Student: The target is methylated-DNA--protein-cysteine methyltransferase: MIAKEELNFAVYSCQLGYLKIYYDEHLVVALTLEEHCSNQGRKTPLTDQVYQQIEEYLAGKRKTFTFAYELRGTDFAKQVWQELQKIPYGQVRSYKQIAQSLGKPNACRAVGNANTQNPLPLVFPCHRVINANGKIGGYAFGVEKKAYLLELEKLHTK

The starting binder is a nanobody, numbered sequentially along its chain: QVQLVESGGGLVQAGDSLRLSCAASGRTSRFGDSGWFRQALGKEREFVAVIRYFGGRTYYTDSVKGRFTISRDNAKNTVYLQMNSLKPEDTAVYYCARGFLSGSLSGWLKGKADYWGQGTQVTVSS

Predicted starting complex, target first:
């Protein structure tokens, strides 16, 4: 989790709720979803680009993101998030598989904790990480949204 | 495989109301935004209404605003179109649709949905 109280932001409506895009100058710092929107913030060409790309993704038309961002977090969390980007669109990995890829096979719980702290969901696809038994597991935006995103990707893999 | 089945169409007089239903089946059928399109004889299919899967936000074409209401019952996996104050120009085959589309209306306006029903006829006599 990053401190967002002093960041600029913009808010857009999307299929998942109110998308709140936090930025610093010309770099996206965090993405969150809100149920309520009391302050729209300030939209910029950067946040319009982010919103457009997320809308394209949610429509199944985009599989990767190209907007500029700055990844903030601990060294371990960053390593986990970078491993998430290796999971192809429409595929999943287990928490154990991610831990093994990091050379830390006993760190499944720590991988899960890093996933909950992911500041840039979708860009770093923590929704593609599930339990080894095939059960969906938790997600920053909630389990139903995780299931929705997995079905979206499955439908549009081709 | 998702199947969408419309019902509730029929012949009514101007000023009457009808309620269309769209039942969906199949495992993936619970996801995606749901909407209605219509196609009058000799015309292209046009967007009528959509309800978003999350949050339930609704959008309508201008000619039906205030008269039509789209809603859904998640437990029954069914989407409804309540059509009040019907006019002869509402006469059309009404199609239920479901899809993963952008938050903008562009995909819906272009008729780009993933699943379609077979349609139900609504005829409004003057």
């Amino acid at each position: 989790m990053i401190a967002k109280e002093e960041l600029n932001f913009a808010v857009y409506s999307c299929q998942l709720g109110y998308l709140k895009i936090y930025y610093d100058e010309h770099l996206v710092v965090a993405l969150t979803l809100e149920e309520h929107c009391s302050n729209q913030g300030r939209k910029t060409p950067l946040t319009d680009q982010v919103y457009q790309q997320i809308e394209e993704y949610l429509a199944g038309k985009r599989k990767t993101f190209t907007f500029a961002y700055e990844l903030r977090g601990t060294d371990f969390a960053k390593q986990v998030w970078q491993e998430l980007q290796k999971i192809p669109y429409g595929q999943v990995r287990s928490y154990k598989q991610i831990a093994q890829s990091l050379g830390k096979p006993n760190a499944c719980r720590a991988v899960g904790n890093a996933n909950t702290q992911n500041p840039l969901p979708l860009v770093f696809p923590c929704h593609r990480v599930i339990n080894a038994n095939g059960k969906i597991g938790g997600y920053a935006f909630g389990v139903e949204k995780k299931a929705y995103l997995l079905e979206l990707e499955k439908l549009h893999t081709k | 495989q998702v199947q969408l089945v419309e019902s509730g169409g029929g012949l009514v007089q101007a000023g009457d109301s009808l309620r269309l239903s769209c039942a969906a089946s199949g495992r993936t059928s619970r996801f995606g935004d749901s909407g209605w399109f219509r196609q009058a004889l000799g015309k292209e299919r046009e967007f009528v209404a959509v309800i978003r899967y999350f949050g339930g936000r609704t959008y309508y074409t201008d000619s039906v605003k205030g008269r039509f209401t789209i809603s859904r019952d998640n437990a029954k996996n069914t989407v409804y179109l309540q059509m009040n104050s019907l006019k002869p120009e509402d006469t059309a085959v009404y199609y239920c649709a479901r899809g993963f589309l952008s938050g903008s209306l562009s995909g819906w306006l272009k008729g780009k949905a993933d699943y379609w029903g077979q349609g139900t006829q609504v005829t409004v006599s003057s």

Tutor: All the structures and binding effects here come from computation, not measurement.

Student: Estimate whether T28S/F54Y in the binder improves, impairs or maintains binding.

Tutor: It likely impairs it. CDR1 loses a methyl group and CDR2 gains a hydroxyl. Neither this variant nor the start has a reliable placement on the target, so contacts cannot say why.

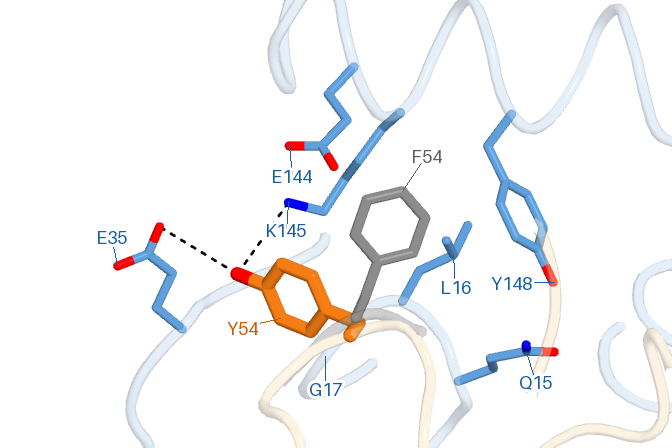
F54Y near target L16, E144 and Y148, with the old side chain gray, the new one orange and target residues blue. In every panel, a dashed line is a polar contact in that particular model; a bond that most other predictions lack is treated as absent in the text.

Student: Does D33L/S104R make this a better binder?

Tutor: No, a worse one is predicted. CDR1 loses a negative charge and CDR3 gains a positive one, but the binding geometry remains uncertain.

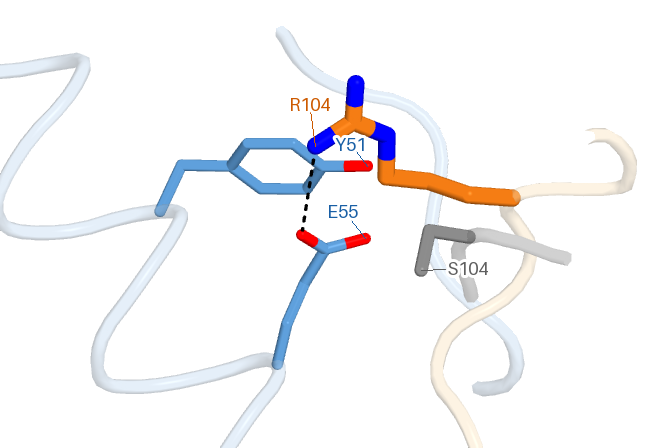
S104R with target Y51 and E55.

Student: What is your best estimate of whether F31V/Y115F strengthens, weakens or preserves binding?

Tutor: Weakens, by this estimate. It removes a ring from CDR1 and a hydroxyl from CDR3, with no dependable contacts to explain the result.

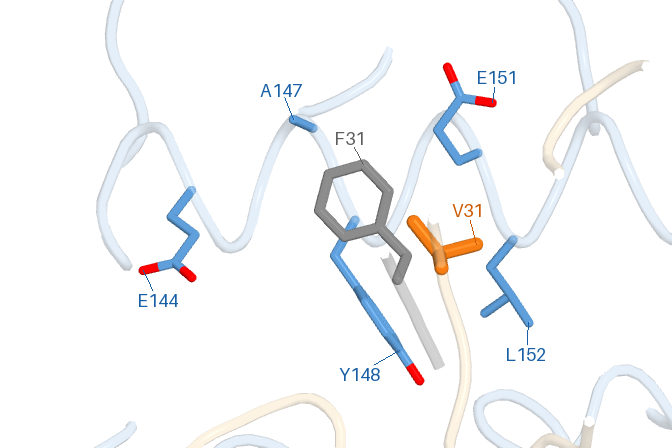
F31V with target E144, A147 and Y148.

Student: Will the target be bound less tightly after G32A?

Tutor: No, about equally tightly, as modelled. The extra methyl in CDR1 leaves the placement unresolved.

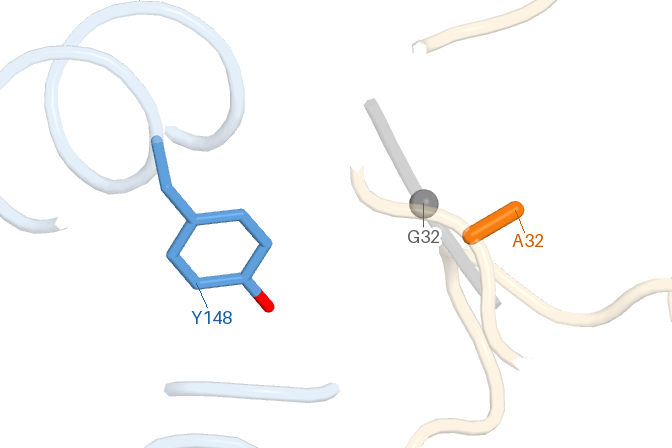
G32A with target Y148.

Student: Does S102A reduce the binder's affinity?

Tutor: No, predicted affinity stays about the same. Removing this CDR3 hydroxyl settles no pose either, and the start remains the best design so far.

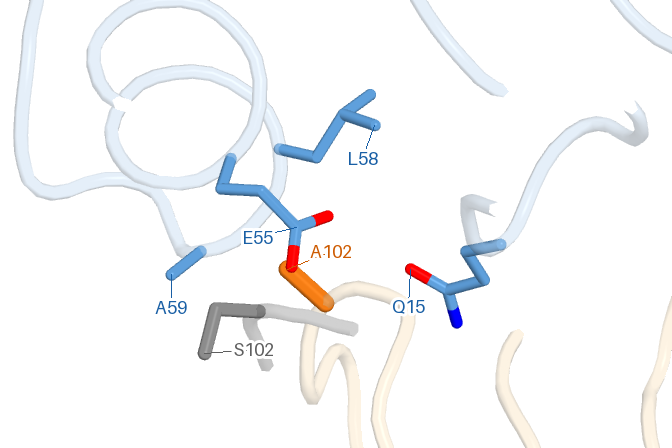
S102A with target Q15, E55, L58 and A59.

Student: Estimate whether R52Y/L101S improves, impairs or maintains binding.

Tutor: It likely improves it, and a credible pose appears. The binder's Y52, in CDR2, rests against target Q15, while its S101, in CDR3, grazes target L58, A59, L155 and H156. A neutral ring may suit that glutamine, or serine may fit the helices more easily than leucine; the effects cannot be separated. Both substitutions carry forward.

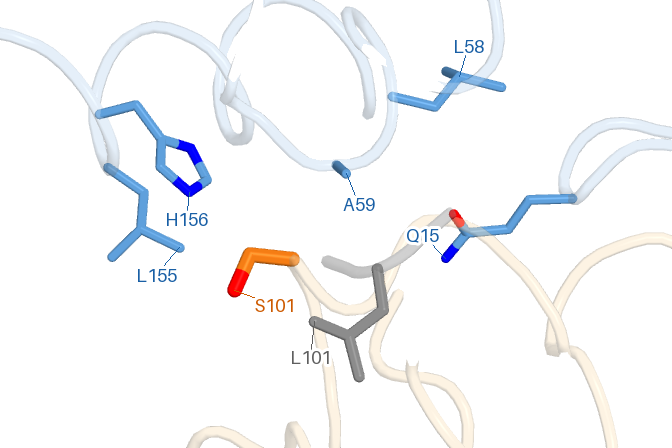
L101S with target L58, A59, L155 and H156.

Student: Does adding R57S make it a better binder?

Tutor: No, a far worse one, by prediction. The binder's R57, in CDR2, hydrogen-bonds to target S13 and the backbone of C14 and Q15. Serine is probably too short to bridge them, and the pose becomes uncertain.

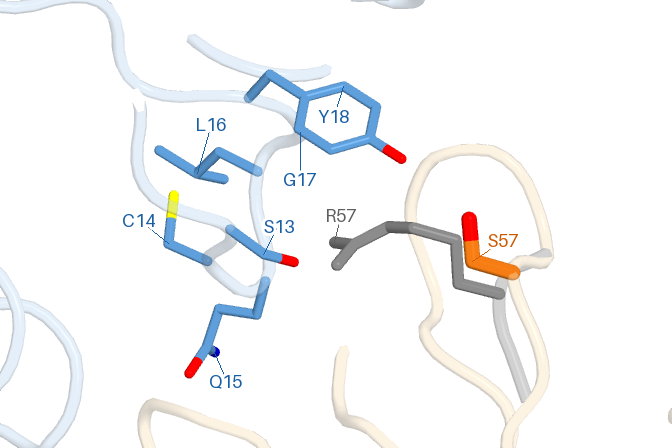
R57S with target S13, C14 and Q15.

Student: Could you estimate whether F54V strengthens, weakens or preserves binding?

Tutor: Weakens it greatly, by this estimate. The binder's F54, in CDR2, lies against target L16, E144, K145 and Y148. Valine is also hydrophobic but presumably cannot span that surface, and no reliable placement survives.

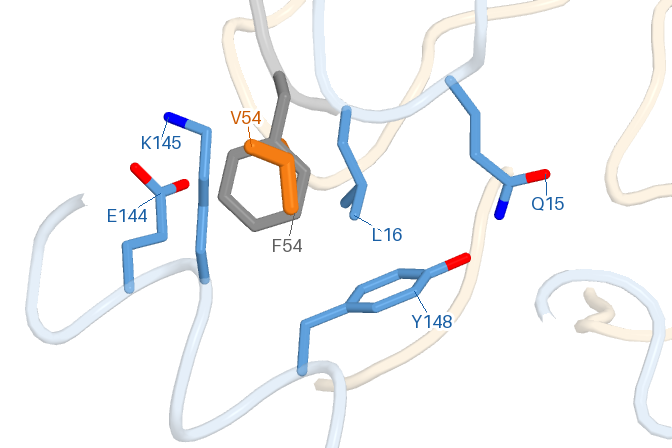
F54V with target L16, E144, K145 and Y148.

Student: Will the target be bound less tightly after Y52F/F54L?

Tutor: Yes, far less tightly in the prediction, with no clear pose. The binder loses the hydroxyl of the ring beside target Q15, and the whole ring against target L16 and Y148. Given F54V, I suspect the missing ring, though Y52F may contribute.

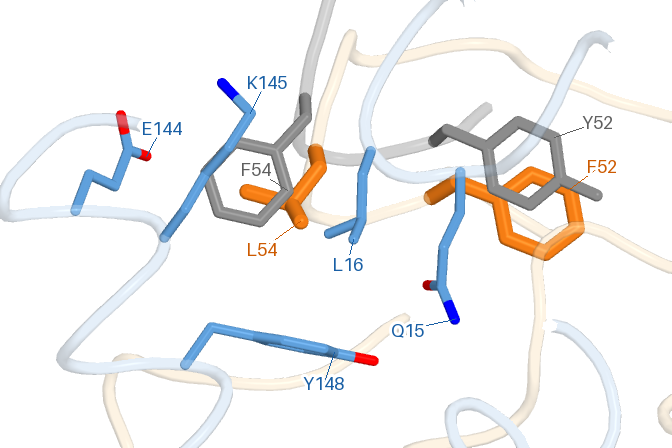
Y52F/F54L with target Q15, L16 and Y148.

Student: Does S104G reduce affinity for the target?

Tutor: No, it raises predicted affinity greatly. The binder's S104, in CDR3, only brushes target Q15 and E55, and glycine keeps just the light touch on Q15. The gains are nearby: binder S101 hydrogen-bonds to target H156, and binder S106 to target E55. Glycine allows backbone angles that other residues resist, which may let the loop settle. S104G joins the best design so far.

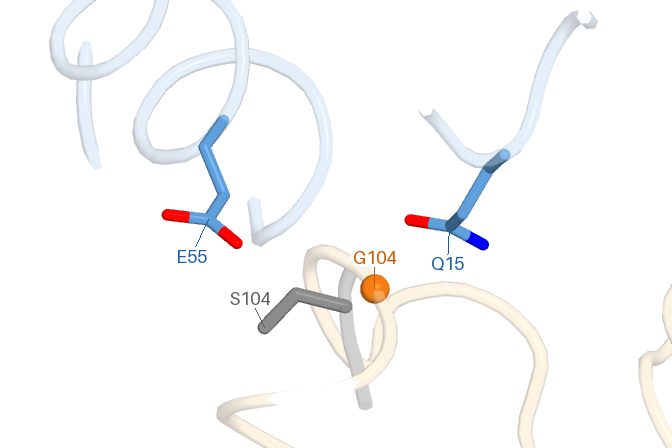
S104G with target Q15 and E55.

Student: Estimate whether T28I/G99A improves, impairs or maintains binding.

Tutor: It likely improves it. Neither position, in CDR1 and CDR3 respectively, touches the target consistently before or after. Yet the backbones of binder S102 and G103 gain hydrogen bonds to target Q15. Alanine may steady CDR3, but neither substitution can take sole credit. Both are kept.

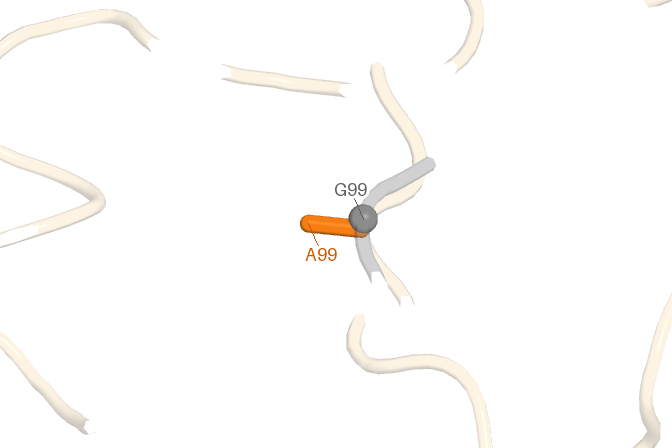
G99A, with no target residue close enough to draw.

Student: Does S101T/S102N make this a better binder?

Tutor: No, it is expected to be worse. In CDR3, threonine keeps serine's contact with target A59 and adds L152 and H156, hydrogen-bonding to the latter. However, binder N102 only skims target Q15, L58 and A59. Target Q15 loses backbone hydrogen bonds from binder positions 102 and 103, plus packing from binder D33. Those losses seem to outweigh the gains.

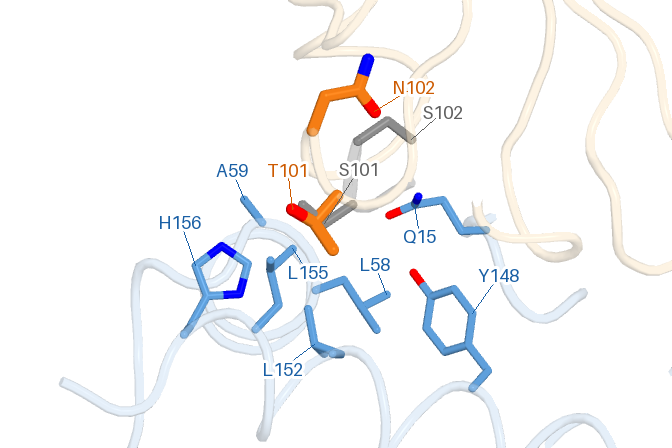
S101T/S102N with target Q15, A59, L152 and H156.

Student: Would you expect S29M/F54Y to strengthen, weaken or preserve binding?

Tutor: Weaken it greatly, by this estimate. The binder's S29, in CDR1, hydrogen-bonds to target E151, whereas methionine finds no lasting contact. Binder Y54 keeps phenylalanine's packing partners and adds a hydrogen bond to the backbone of target E144. The lost serine bond is a plausible cause, but both variants containing F54Y fare worse, so tyrosine may carry a cost too.

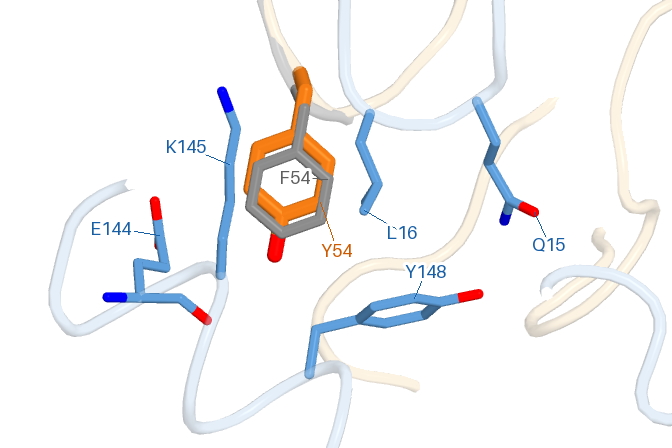
F54Y with target L16, E144, K145 and Y148.

Student: Will the target be bound less tightly after F31R/R57K?

Tutor: Yes, less tightly, as computed. The binder's F31, in CDR1, sits against target E144, A147 and Y148; arginine keeps Y148 and forms salt bridges with E144 and E151. But lysine at binder position 57 retains only packing against target Y18, losing G17 and the hydrogen bonds to S13, C14 and Q15. Its single amino group probably cannot replace arginine's broad set of donors.

Elsewhere, binder Y52 gains contact with target C14, but binder Y53 and F100 lose packing against target E144 and L155 respectively, and binder S102 loses its bond to target Q15.

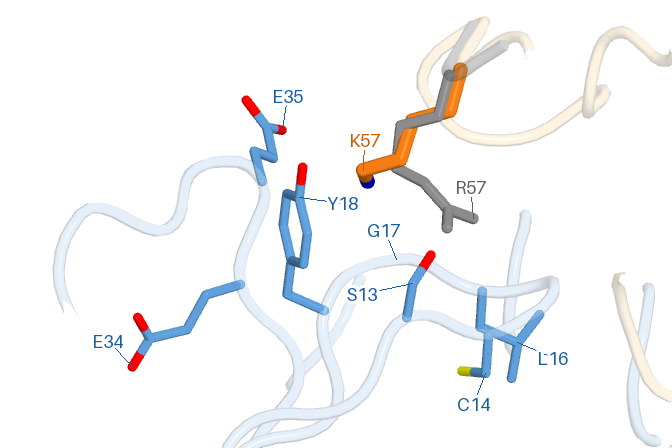
R57K with target S13, C14, G17 and Y18.

Student: Does F31I/D33L reduce the binder's affinity?

Tutor: Yes, predicted affinity falls sharply, and the pose is no longer trustworthy. CDR1 loses both the ring against target Y148 and the aspartate that hydrogen-bonds to target Q15, a bond leucine's side chain cannot make. Either loss could be responsible.

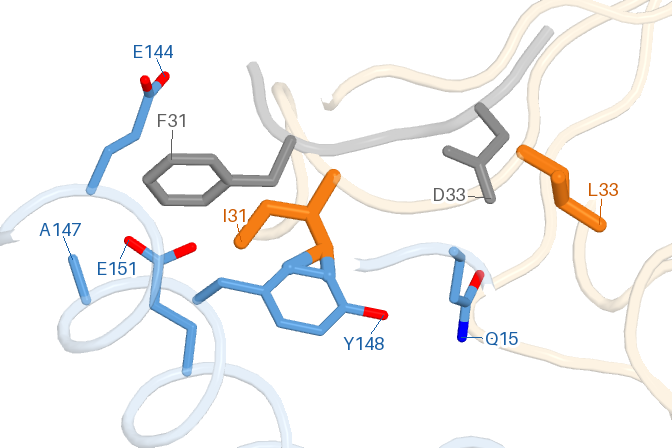
F31I/D33L with target Q15, E144, A147 and Y148.

Student: Estimate whether F31Y improves, impairs or maintains binding.

Tutor: It likely maintains it. Tyrosine covers the same target residues, E144, A147 and Y148, suggesting that the ring is what counts. The salt bridge from binder R30 to target E144 disappears without an evident net cost. The substitution is not carried forward.

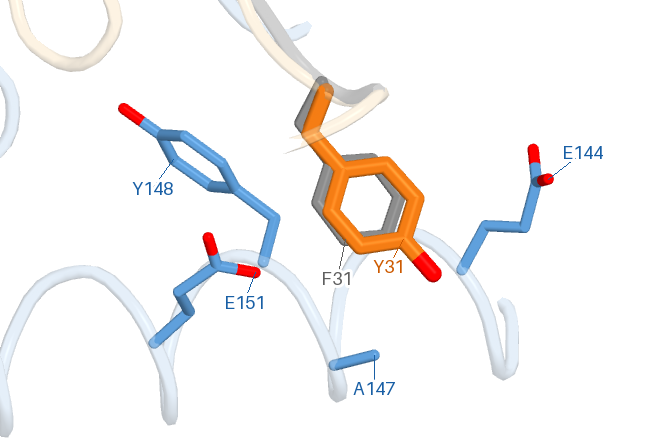
F31Y with target E144, A147 and Y148.

Student: Does F54Q/S101T make this a better binder?

Tutor: No, a far worse one is predicted, with no dependable pose. Polar glutamine replaces the CDR2 ring against target L16 and Y148, while threonine enlarges the CDR3 residue beside target A59. The missing ring is the likelier cause, given F54V, although S101T also appears in another unfavorable pair.

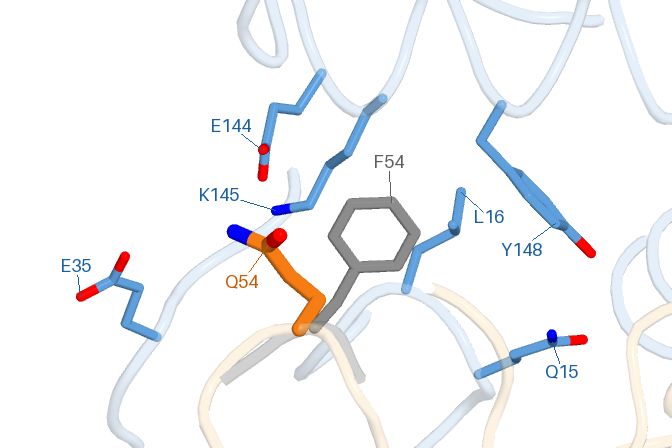
F54Q laid onto the earlier design's pose, with target L16, E144, K145 and Y148.

Student: Which design is best overall?

Tutor: The one carrying T28I/R52Y/G99A/L101S/S104G, which has a confidently modelled interface and is predicted to bind far better than the start: QVQLVESGGGLVQAGDSLRLSCAASGRISRFGDSGWFRQALGKEREFVAVIYYFGGRTYYTDSVKGRFTISRDNAKNTVYLQMNSLKPEDTAVYYCARAFSSGGLSGWLKGKADYWGQGTQVTVSS

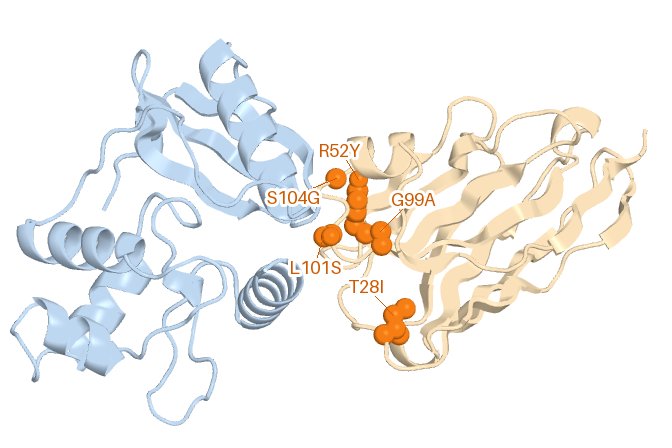
The final complex, with the target pale blue, the binder pale orange and side chains that differ from the start as orange spheres.

Student: What does this target want from a binder?

Tutor: The predictions favor hydrogen bonds around target Q15 and aromatic packing around target Y148. At the first site, the binder supplies aspartate at 33, tyrosine at 52, arginine at 57 and the CDR3 backbone at 100, 102 and 103. At the second, it supplies phenylalanine at 54 and 100, and phenylalanine or tyrosine at 31. Polar binder residues meet the target's glutamates: S29 pairs with E151, R30 and Y53 with E144, and S106 with E55.

They also favor small residues in CDR3, most clearly glycine at 104. The binder's A99 and S101, like its I28 and Y52, are supported only as members of pairs. They argue against replacing binder F54 or R57, and, less directly, against nonaromatic residues at 31, hydrophobic ones at 29 or 33, and trading the hydrogen bonds to target Q15 for contacts elsewhere.